The site on this phosphatidylserine decarboxylase proenzyme from Burkholderiales poses a mixed chemical problem. Its helices expose aliphatic and aromatic side chains among charged and polar ones, and neighbouring loops offer backbone groups for hydrogen bonding. A binder has to cover the greasy surface without leaving buried polar groups unpaired.

Target sequence: MSLFLQKIAPRQTLTQCAGVLAASRQAWIAQPFIRWFINRYGVDMSQALHPDPADYACFNDFFTRALQPGVRPLAHADWISPVDGAVSQLGRIQQGQIVQAKGRSYTAAQLLADEQRASAYADGFFATLYLSPRDYHRIHMPCDAQLVRMSHVPGDLYSVNQATAAGIDRLFARNERLVCWFEGPHGPFVMVLVGATIVGSIATSWHGVVTPPRTGAIRHWVYGQTGSDRVSLHKGEEMGRFLLGSTVIMLMPPEAGVHWNTQWQPGSAIQMGQEMARSILA

Starting design, a 92-residue helical minibinder: QFRSSSELSDDQLILAEFAADMAEETGDDDSDDFDESKPLPGIFLALRKYAKAHFRLEESRESGSDDADADLARLQRKHRTLRRALDIFNAQ

Predicted starting complex, target first:
């Protein structure tokens, strides 16, 4: 069903209103919007560091809310879930192909926007993890790692929900995304942060807000192994945040020997810190 | 520029749902007035009035009412007020 405003109003008006309302620090605007959102999407505030909606100065602060210490214990696993949300898809990357949904796939080369570096993942492993509007939207490290490279890949901003994943060819390879390349105890791996909002942002703990700006060209950052520009993160440490709606995609090469948590299948609810996988090296 | 409904971003979908729920509230008059020195309150009010005008037009078209042309003109006027409030806000 088409949204009623879309039939008549330009989408630019919708976007501008969303940005203004989400950033407003006037309580008579922010509080109705936050409280509406909590009720409309069924947000469970009981685990938030600040469970009272009145403690948030604007919608954006509420959306990127922190959790109480200890509510996301870290499993003793080689890889923990980086996010709250649900498993969209997971499995093997086969000849560079990643399953998006039934009858739809895309390539690691398309996702990473780097054909040569993607070749290391052609017969590896992937997990696509969806964060819904009601979920906690901070992203945490699945294991200890050193950051090697980050790329901002411009793109579309389709919604990334399950209906859209079933209906849009190569959705995650067409949307704006950050590609973060890491070295960890089980070898190299990639985290891809896929955006879905025009007024929203993707931020990392080492860079801050990476997008916007949206310049239309791919941007690259390379990080040293030593010195002042070295970035090392511990398992469970916050690494990024989404502002409104998103997906995280994990890629691991075949040498990682990934064995997924047997409870994880498409549709499974997940929480940050839970066992995602083990690495079993032959 | 318009996109099809299947191409909306998450923030556009969330705002559209917010506006639809706001349109169910009573108490708004047909005035286009807002305090231009406080454009942020004006945006919120104009958005609600716009959403109400949209549903009024939709109802007139579904029923075949003679009011559809007047309801369309009203909707266009509410959109202009919303745009003006946004423009004043962005100029600050």
């Amino acid at each position: 069903m088409s949204l009623f405003l879309q039939k008549i109003a330009p989408r630019q008006t919708l976007t501008q209103c969303a940005g203004v309302l989400a950033a407003s620090r006037q309580a008579w605007i922010a509080q109705p919007f936050i409280r509406w959102f909590i009720n409309r999407y069924g947000v469970d505030m009981s685990q938030a560091l600040h469970p009272d909606p009145a403690d948030y100065a604007c919608f954006n602060d509420f959306f990127t809310r922190a959790l109480q210490p200890g509510v996301r214990p870290l499993a003793h696993a080689d890889w923990i879930s980086p996010v709250d949300g649900a498993v969209s898809q997971l499995g093997r990357i086969q000849q560079g192909q990643i399953v998006q949904a039934k009858g739809r796939s895309y390539t690691a080369a398309q996702l990473l926007a780097d054909e040569q570096r993607a070749s290391a993942y052609a017969d590896g492993f992937f997990a696509t993890l969806y964060l819904s509007p009601r979920d906690y939207h901070r992203i945490h490290m699945p294991c200890d790692a050193q950051l090697v490279r980050m790329s901002h890949v411009p793109g579309d901003l389709y919604s990334v929900n399950q209906a859209t994943a079933a209906g849009i060819d190569r959705l995650f390879a067409r949307n704006e995304r950050l590609v973060c390349w890491f070295e960890g105890p089980h070898g190299p791996f990639v985290m891809v942060l896929v955006g879905a909002t025009i007024v929203g942002s993707i931020a990392t703990s080492w860079h801050g807000v990476v997008t916007p700006p949206r310049t239309g060209a791919i941007r690259h950052w390379v990080y040293g192994q030593t010195g002042s520009d070295r970035v090392s993160l511990h398992k469970g440490e916050e690494m990024g945040r989404f502002l409104l709606g998103s997906t995280v995609i994990m890629l691991m090469p075949p040498e990682a020997g990934v064995h997924w948590n047997t409870q994880w299948q498409p549709g499974s609810a997940i929480q940050m810190g839970q066992e995602m996988a083990r690495s079993i090296l032959a | 520029q318009f996109r099809s409904s299947s191409e909306l971003s998450d923030d556009q979908l969330i705002l559209a749902e917010f506006a639809a729920d706001m349109a169910e509230e009573t108490g708004d008059d047909d005035s286009d007035d807002f305090d231009e020195s406080k454009p942020l309150p004006g945006i919120f009010l104009a958005l609600r009035k716009y959403a109400k005008a949209h549903f009024r037009l939709e109802e007139s078209r579904e029923s075949g009412s003679d009011d559809a042309d007047a309801d369309l003109a009203r909707l266009q006027r509410k959109h202009r007020t919303l745009r003006r409030a946004l423009d004043i806000f962005n100029a600050q």

Every structure and effect on binding described here is computed rather than measured. Each candidate is built on, and compared with, the current lead, meaning the best design so far.

## Candidate 1: I43L

Following I43L, the complex with the target is predicted to be more stable. On binder helix 2, isoleucine only grazes target C17 and V20, whereas leucine settles against V20, perhaps because its branching fits better. Elsewhere, binder R83 gains a hydrogen bond to target T13, while some contacts with the target's N-terminus disappear. This becomes the current lead.

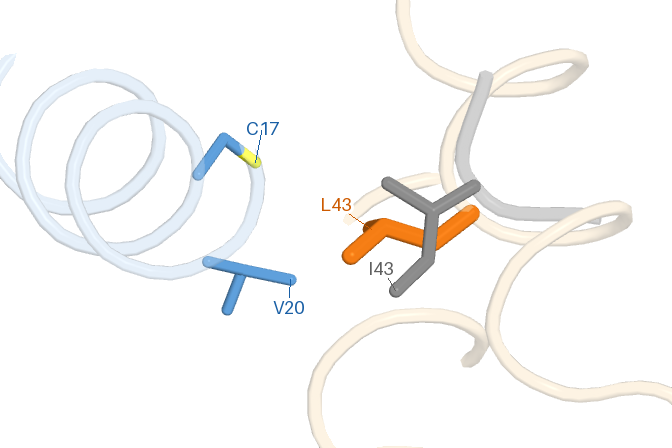
I43L beside target C17 and V20, with the old side chain gray, the new one orange and target residues blue. Throughout, dashed lines are the polar contacts of just the one model drawn; the text counts only contacts that most of the models share.

## Candidate 2: S9R/L15A/D21E/L72Y

Carrying S9R/L15A/D21E/L72Y, the design is predicted to bind more strongly than the current lead. On binder helix 1, L15 lies against target L14, C17, A18 and L21, of which alanine keeps only A18. Binder E21 still touches target W36 but lacks the aspartate's hydrogen bond. The loop change S9R gives up faint contacts, and binder position 72 makes no lasting contact either way. These losses do not explain the gain. All four changes carry forward.

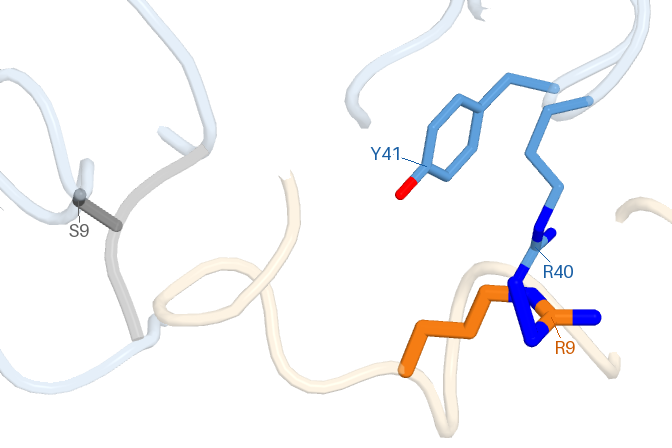
S9R with target R40 and Y41, the old binder overlaid on the new pose.

## Candidate 3: R9T/E17F/Y50L/F89L

R9T/E17F/Y50L/F89L is flagged as far looser in predicted binding than the current lead. The variant cannot be placed reliably on the target. In the lead, binder R9 has no stable contact, E17 meets target W36 and R40, and binder Y50 and F89 rest on target L14 and V20, respectively. Shrinking those two aromatics may cost packing, but no change is isolated and none is kept.

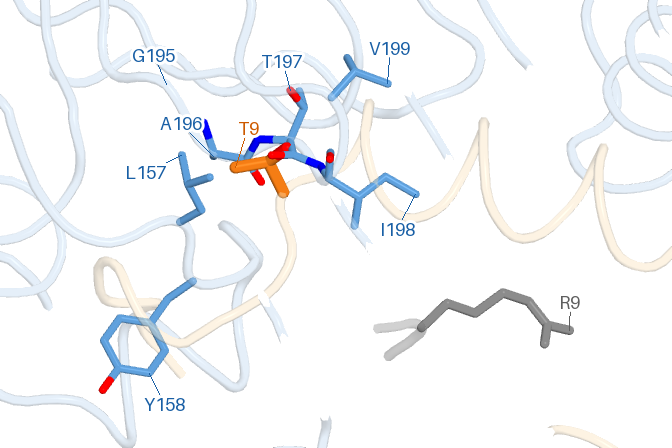
R9T near target L157, Y158 and G195 to V199, the variant overlaid on the earlier pose.

## Candidate 4: F18M/L47F/R83E/L86Q

F18M/L47F/R83E/L86Q, applied to the current lead, yields a far looser predicted binder. No dependable pose emerges. Beforehand, binder F18 nests among target L21, P32, F33 and W36, and binder L47 covers target C17 and L21. On binder helix 3, R83 hydrogen-bonds to target T13 and Q16, and L86 leans on that same glutamine. Reshaped packing, reversed charge or added polarity could each be responsible, and the set is dropped.

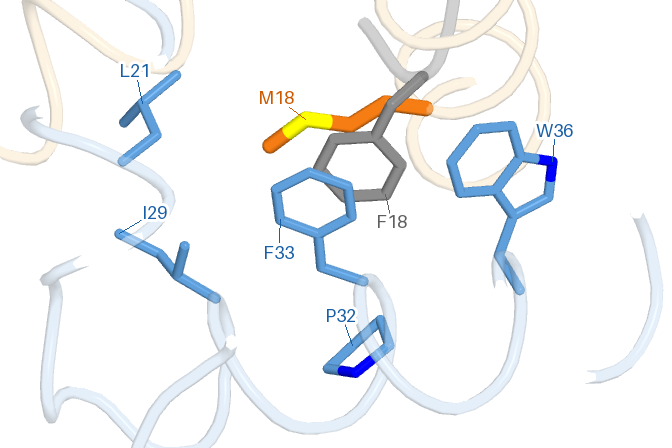
F18M among target L21, I29, P32, F33 and W36.

## Candidate 5: E7Q/D10E/Q12M/L43V

The E7Q/D10E/Q12M/L43V variant is expected to bind far less strongly. Its placement is too uncertain to read. In the current lead, which stays, binder E7 skims a target loop, D10 hydrogen-bonds to target S159, and binder Q12 and L43 touch target R11 and V20, respectively. A longer acid might misplace the hydrogen bond, and valine might fall short of its partner, but the effects cannot be separated.

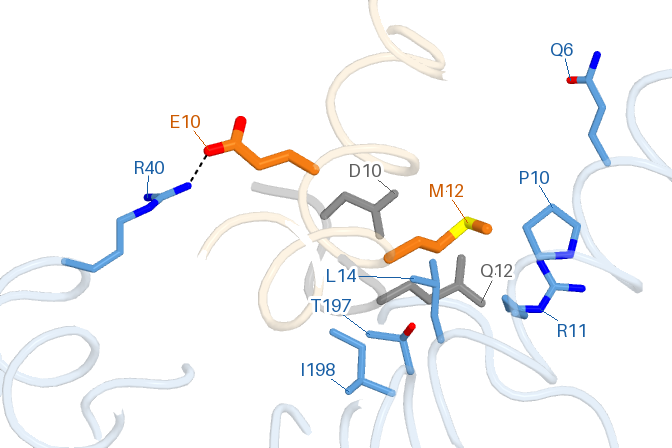
Q12M and D10E with target Q6, P10, R11, L14, R40, T197 and I198.

## Candidate 6: E17Q

With E17Q, the modelled complex is about equally stable. On binder helix 1, glutamine keeps the packing against target W36 but loses the salt bridge to target R40. Meanwhile, binder E21 gains a hydrogen bond to that tryptophan, and binder L86 reaches target C17. The charge therefore seems dispensable, or its loss is offset. The current lead stands.

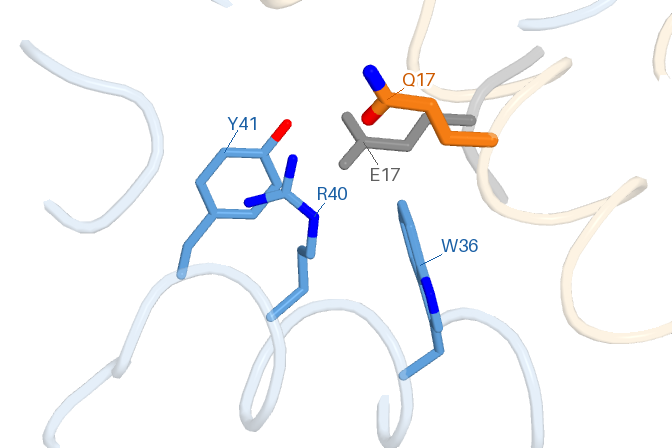
E17Q beside target W36, R40 and Y41.

## Candidate 7: L86I/F89M

Carrying L86I/F89M, the binder is predicted to be far weaker than the current lead. On binder helix 3, I86 keeps leucine's contact with target Q16 and adds target T13 and C17, while M89 replaces phenylalanine against target V20. However, the pose shifts, and binder L40 and F44 lose target W28. Extra local contacts apparently do not make up for the disturbed fit, and neither change is kept.

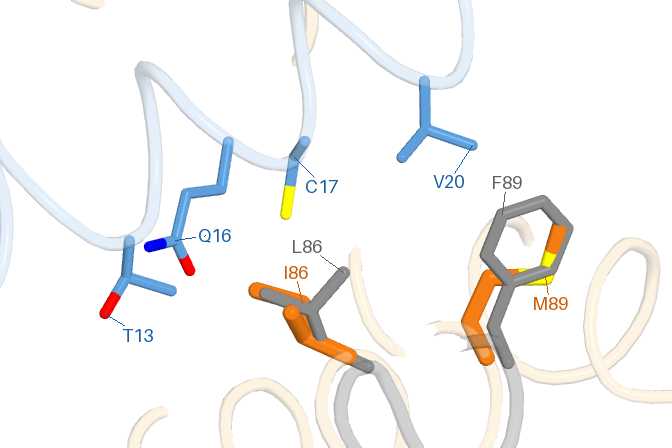
L86I and F89M against target T13, Q16, C17 and V20.

## Candidate 8: R3V/R9S

R3V/R9S registers as tighter in predicted binding than the current lead. Neither arginine in the binder's opening loop holds the target steadily. Binder V3 now lies against target K7 and R11, and the restored S9 brushes target L157, S159 and A196. Binder Q1 also engages target L3 and Q6, and binder E7 forms a salt bridge with target K7. Removing positive charge may let the loop approach this basic patch, though neither change is tested alone. The pair carries forward.

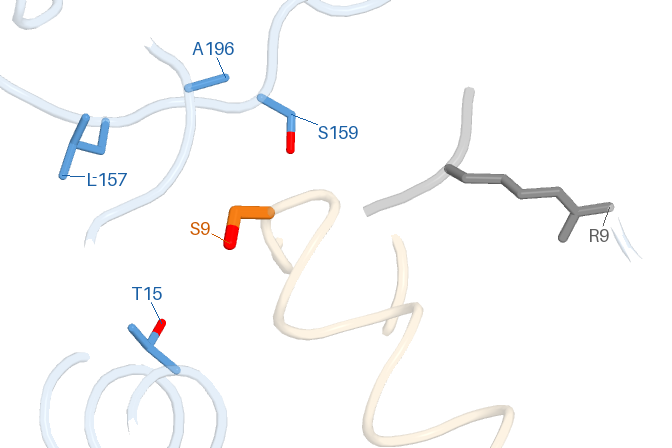
R9S near target T15, L157, S159 and A196, the old binder overlaid on the new pose.

## Candidate 9: L8H/Q12D

Applying L8H/Q12D yields a looser predicted binder. Binder loop residue L8 touches target L14 and makes a backbone hydrogen bond with target S159; histidine does neither. On binder helix 1, D12 keeps a hydrogen bond to target T15, but loses target L14 and trades a bond to the backbone of target R11 for a salt bridge. The pose shifts and binder Q1 and V3 lose contacts, suggesting a less well anchored loop. The pair is dropped.

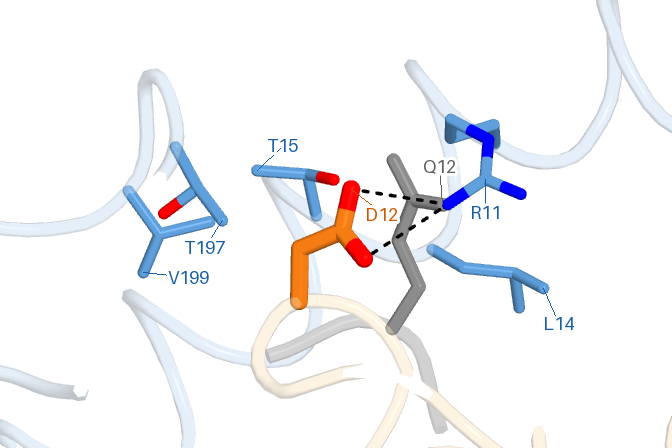
Q12D with target R11, L14, T15, T197 and V199.

## Candidate 10: F18V/L86Y

The F18V/L86Y variant is computed to bind far less strongly. It has no trustworthy pose. Valine removes the ring that binder F18 sets among target L21, P32, F33 and W36, while tyrosine adds bulk where binder L86 meets target Q16. Either could spoil the fit, and neither is kept.

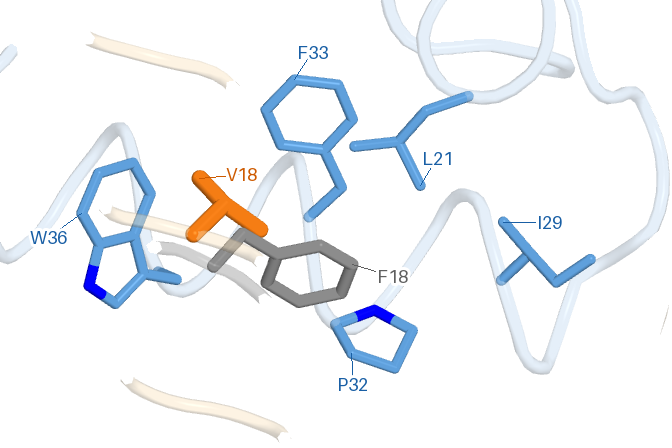
F18V with target L21, I29, P32, F33 and W36.

## Candidate 11: F18V

Following F18V alone, the complex is predicted to be far less stable. Again the binder finds no reliable placement, so this change is damaging even without L86Y. Valine is hydrophobic, but probably too short to fill the space beside target F33 and W36, and it is also less suited to a helix. The current lead keeps F18.

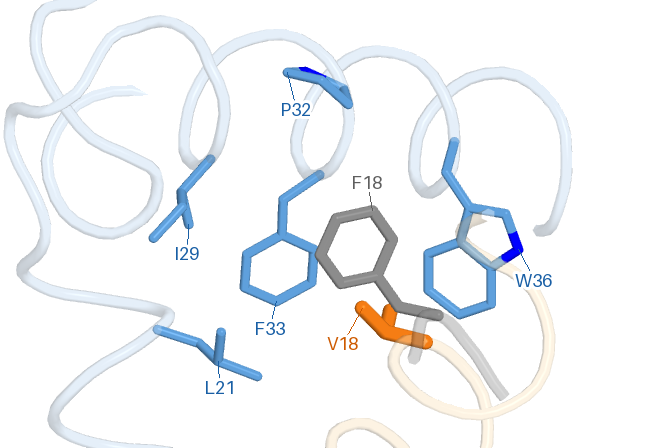
F18V amid target L21, I29, P32, F33 and W36.

## Candidate 12: H79Y

Carrying H79Y, the design is expected to bind much like the current lead. On binder helix 3, tyrosine preserves histidine's packing against target P10 and T13 and its hydrogen bond to the latter, and now bonds to the backbone of target A9. Either polar ring seems to serve. The change is not adopted.

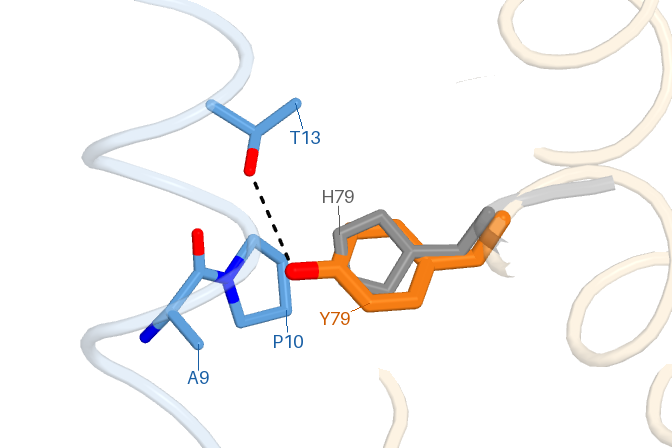
H79Y beside target A9, P10 and T13.

## Candidate 13: D11A

D11A comes out about level with the current lead in predicted binding. Early in binder helix 1, aspartate lies against target T197 and V199, whereas alanine touches target I198. The acid appears to add little beside this largely nonpolar loop. The lead is unchanged.

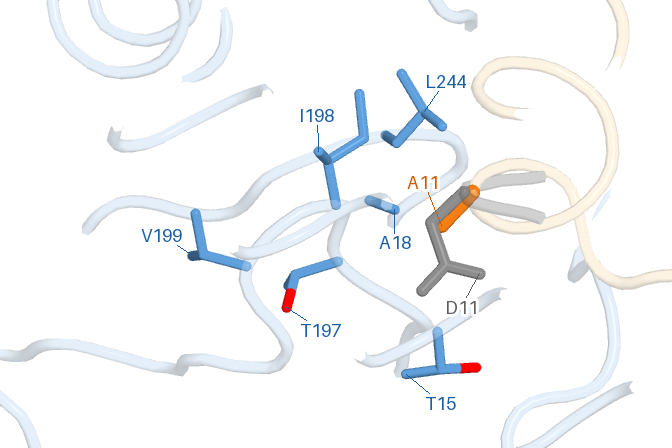
D11A with target T15, A18, T197, I198, V199 and L244.

## Candidate 14: M22Y

M22Y, applied to the current lead, yields roughly equivalent predicted binding. On binder helix 1, methionine hardly reaches target P32; tyrosine rests against it and hydrogen-bonds to the backbone of target W28. The added contacts bring no clear benefit, for reasons the structure does not reveal, and the change is set aside.

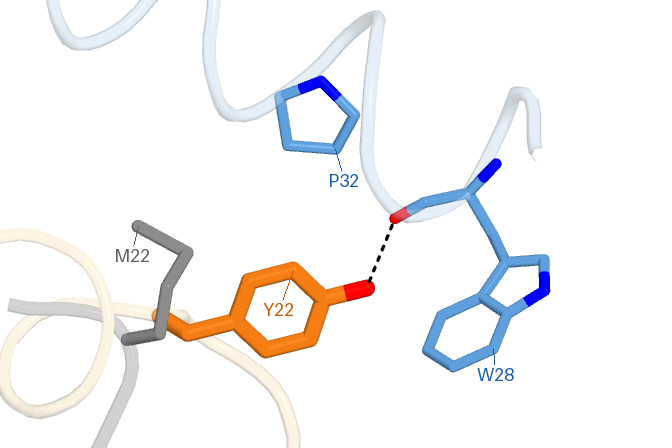
M22Y beside target W28 and P32.

## Candidate 15: I14W

The I14W variant is predicted to bind less strongly. On binder helix 1, isoleucine fits against target F33, W36, F37 and Y41. Tryptophan loses Y41 and reaches target F59 and L244, while binder Q1 lets go of target L3 and Q6. The larger ring may be too bulky to fit without a cost elsewhere. The current lead keeps I14.

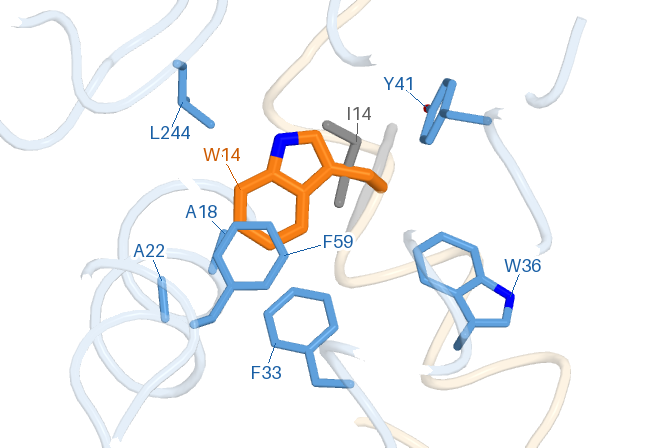
I14W among target F33, W36, Y41, F59 and L244.

## Candidate 16: E17P/R83G

After E17P/R83G, the modelled complex is far less stable. No credible pose remains. In the current lead, binder E17 meets target W36 and R40, and binder R83 meets target T13 and Q16. Since E17Q is tolerated, losing that charge is an unlikely explanation. Proline and glycine both tend to destabilize helices, so either could be at fault. Both are dropped.

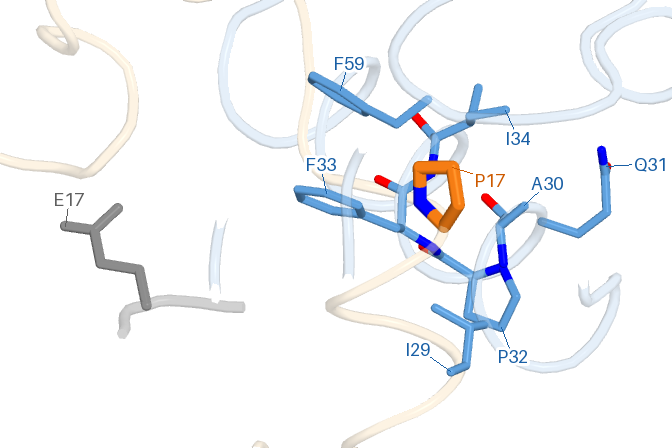
E17P near target I29 to I34 and F59, the variant overlaid on the earlier pose.

## The overall best

Candidate 8 ranks highest, with a confidently modelled interface and far better predicted binding than the start. It differs from the start by R3V/L15A/D21E/I43L/L72Y.

Final sequence: QFVSSSELSDDQLIAAEFAAEMAEETGDDDSDDFDESKPLPGLFLALRKYAKAHFRLEESRESGSDDADADYARLQRKHRTLRRALDIFNAQ

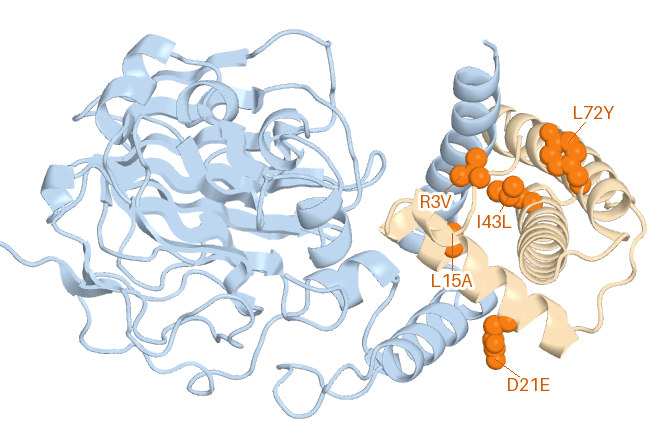
The final complex, with the target pale blue, the binder pale orange and side chains that differ from the start as orange spheres.

## What the predictions favor

The predictions favor well-sized hydrophobic side chains on the target's helices. The clearest case is the ring of binder F18 beside target F33 and W36. Isoleucine is preferred to tryptophan at binder position 14, and leucine to isoleucine at 43. Binder L40, F44, L47, Y50, L82, L86 and F89 extend this surface, though their individual contributions are untested.

At the polar edge, the favored binder combines V3, L8 and S9 in its opening loop with hydrogen bonding from D10, Q12 and R83, and takes histidine or tyrosine at 79. Neutral replacements for the acid at binder position 11 or 17 are tolerated, as is tyrosine at 22.

The predictions argue against shrinking binder F18, enlarging I14 to tryptophan, the pairs L8H/Q12D and L86I/F89M, and placing helix breakers in the contact helices. An added contact or salt bridge is a poor guide on its own, especially when the rest of the binder shifts.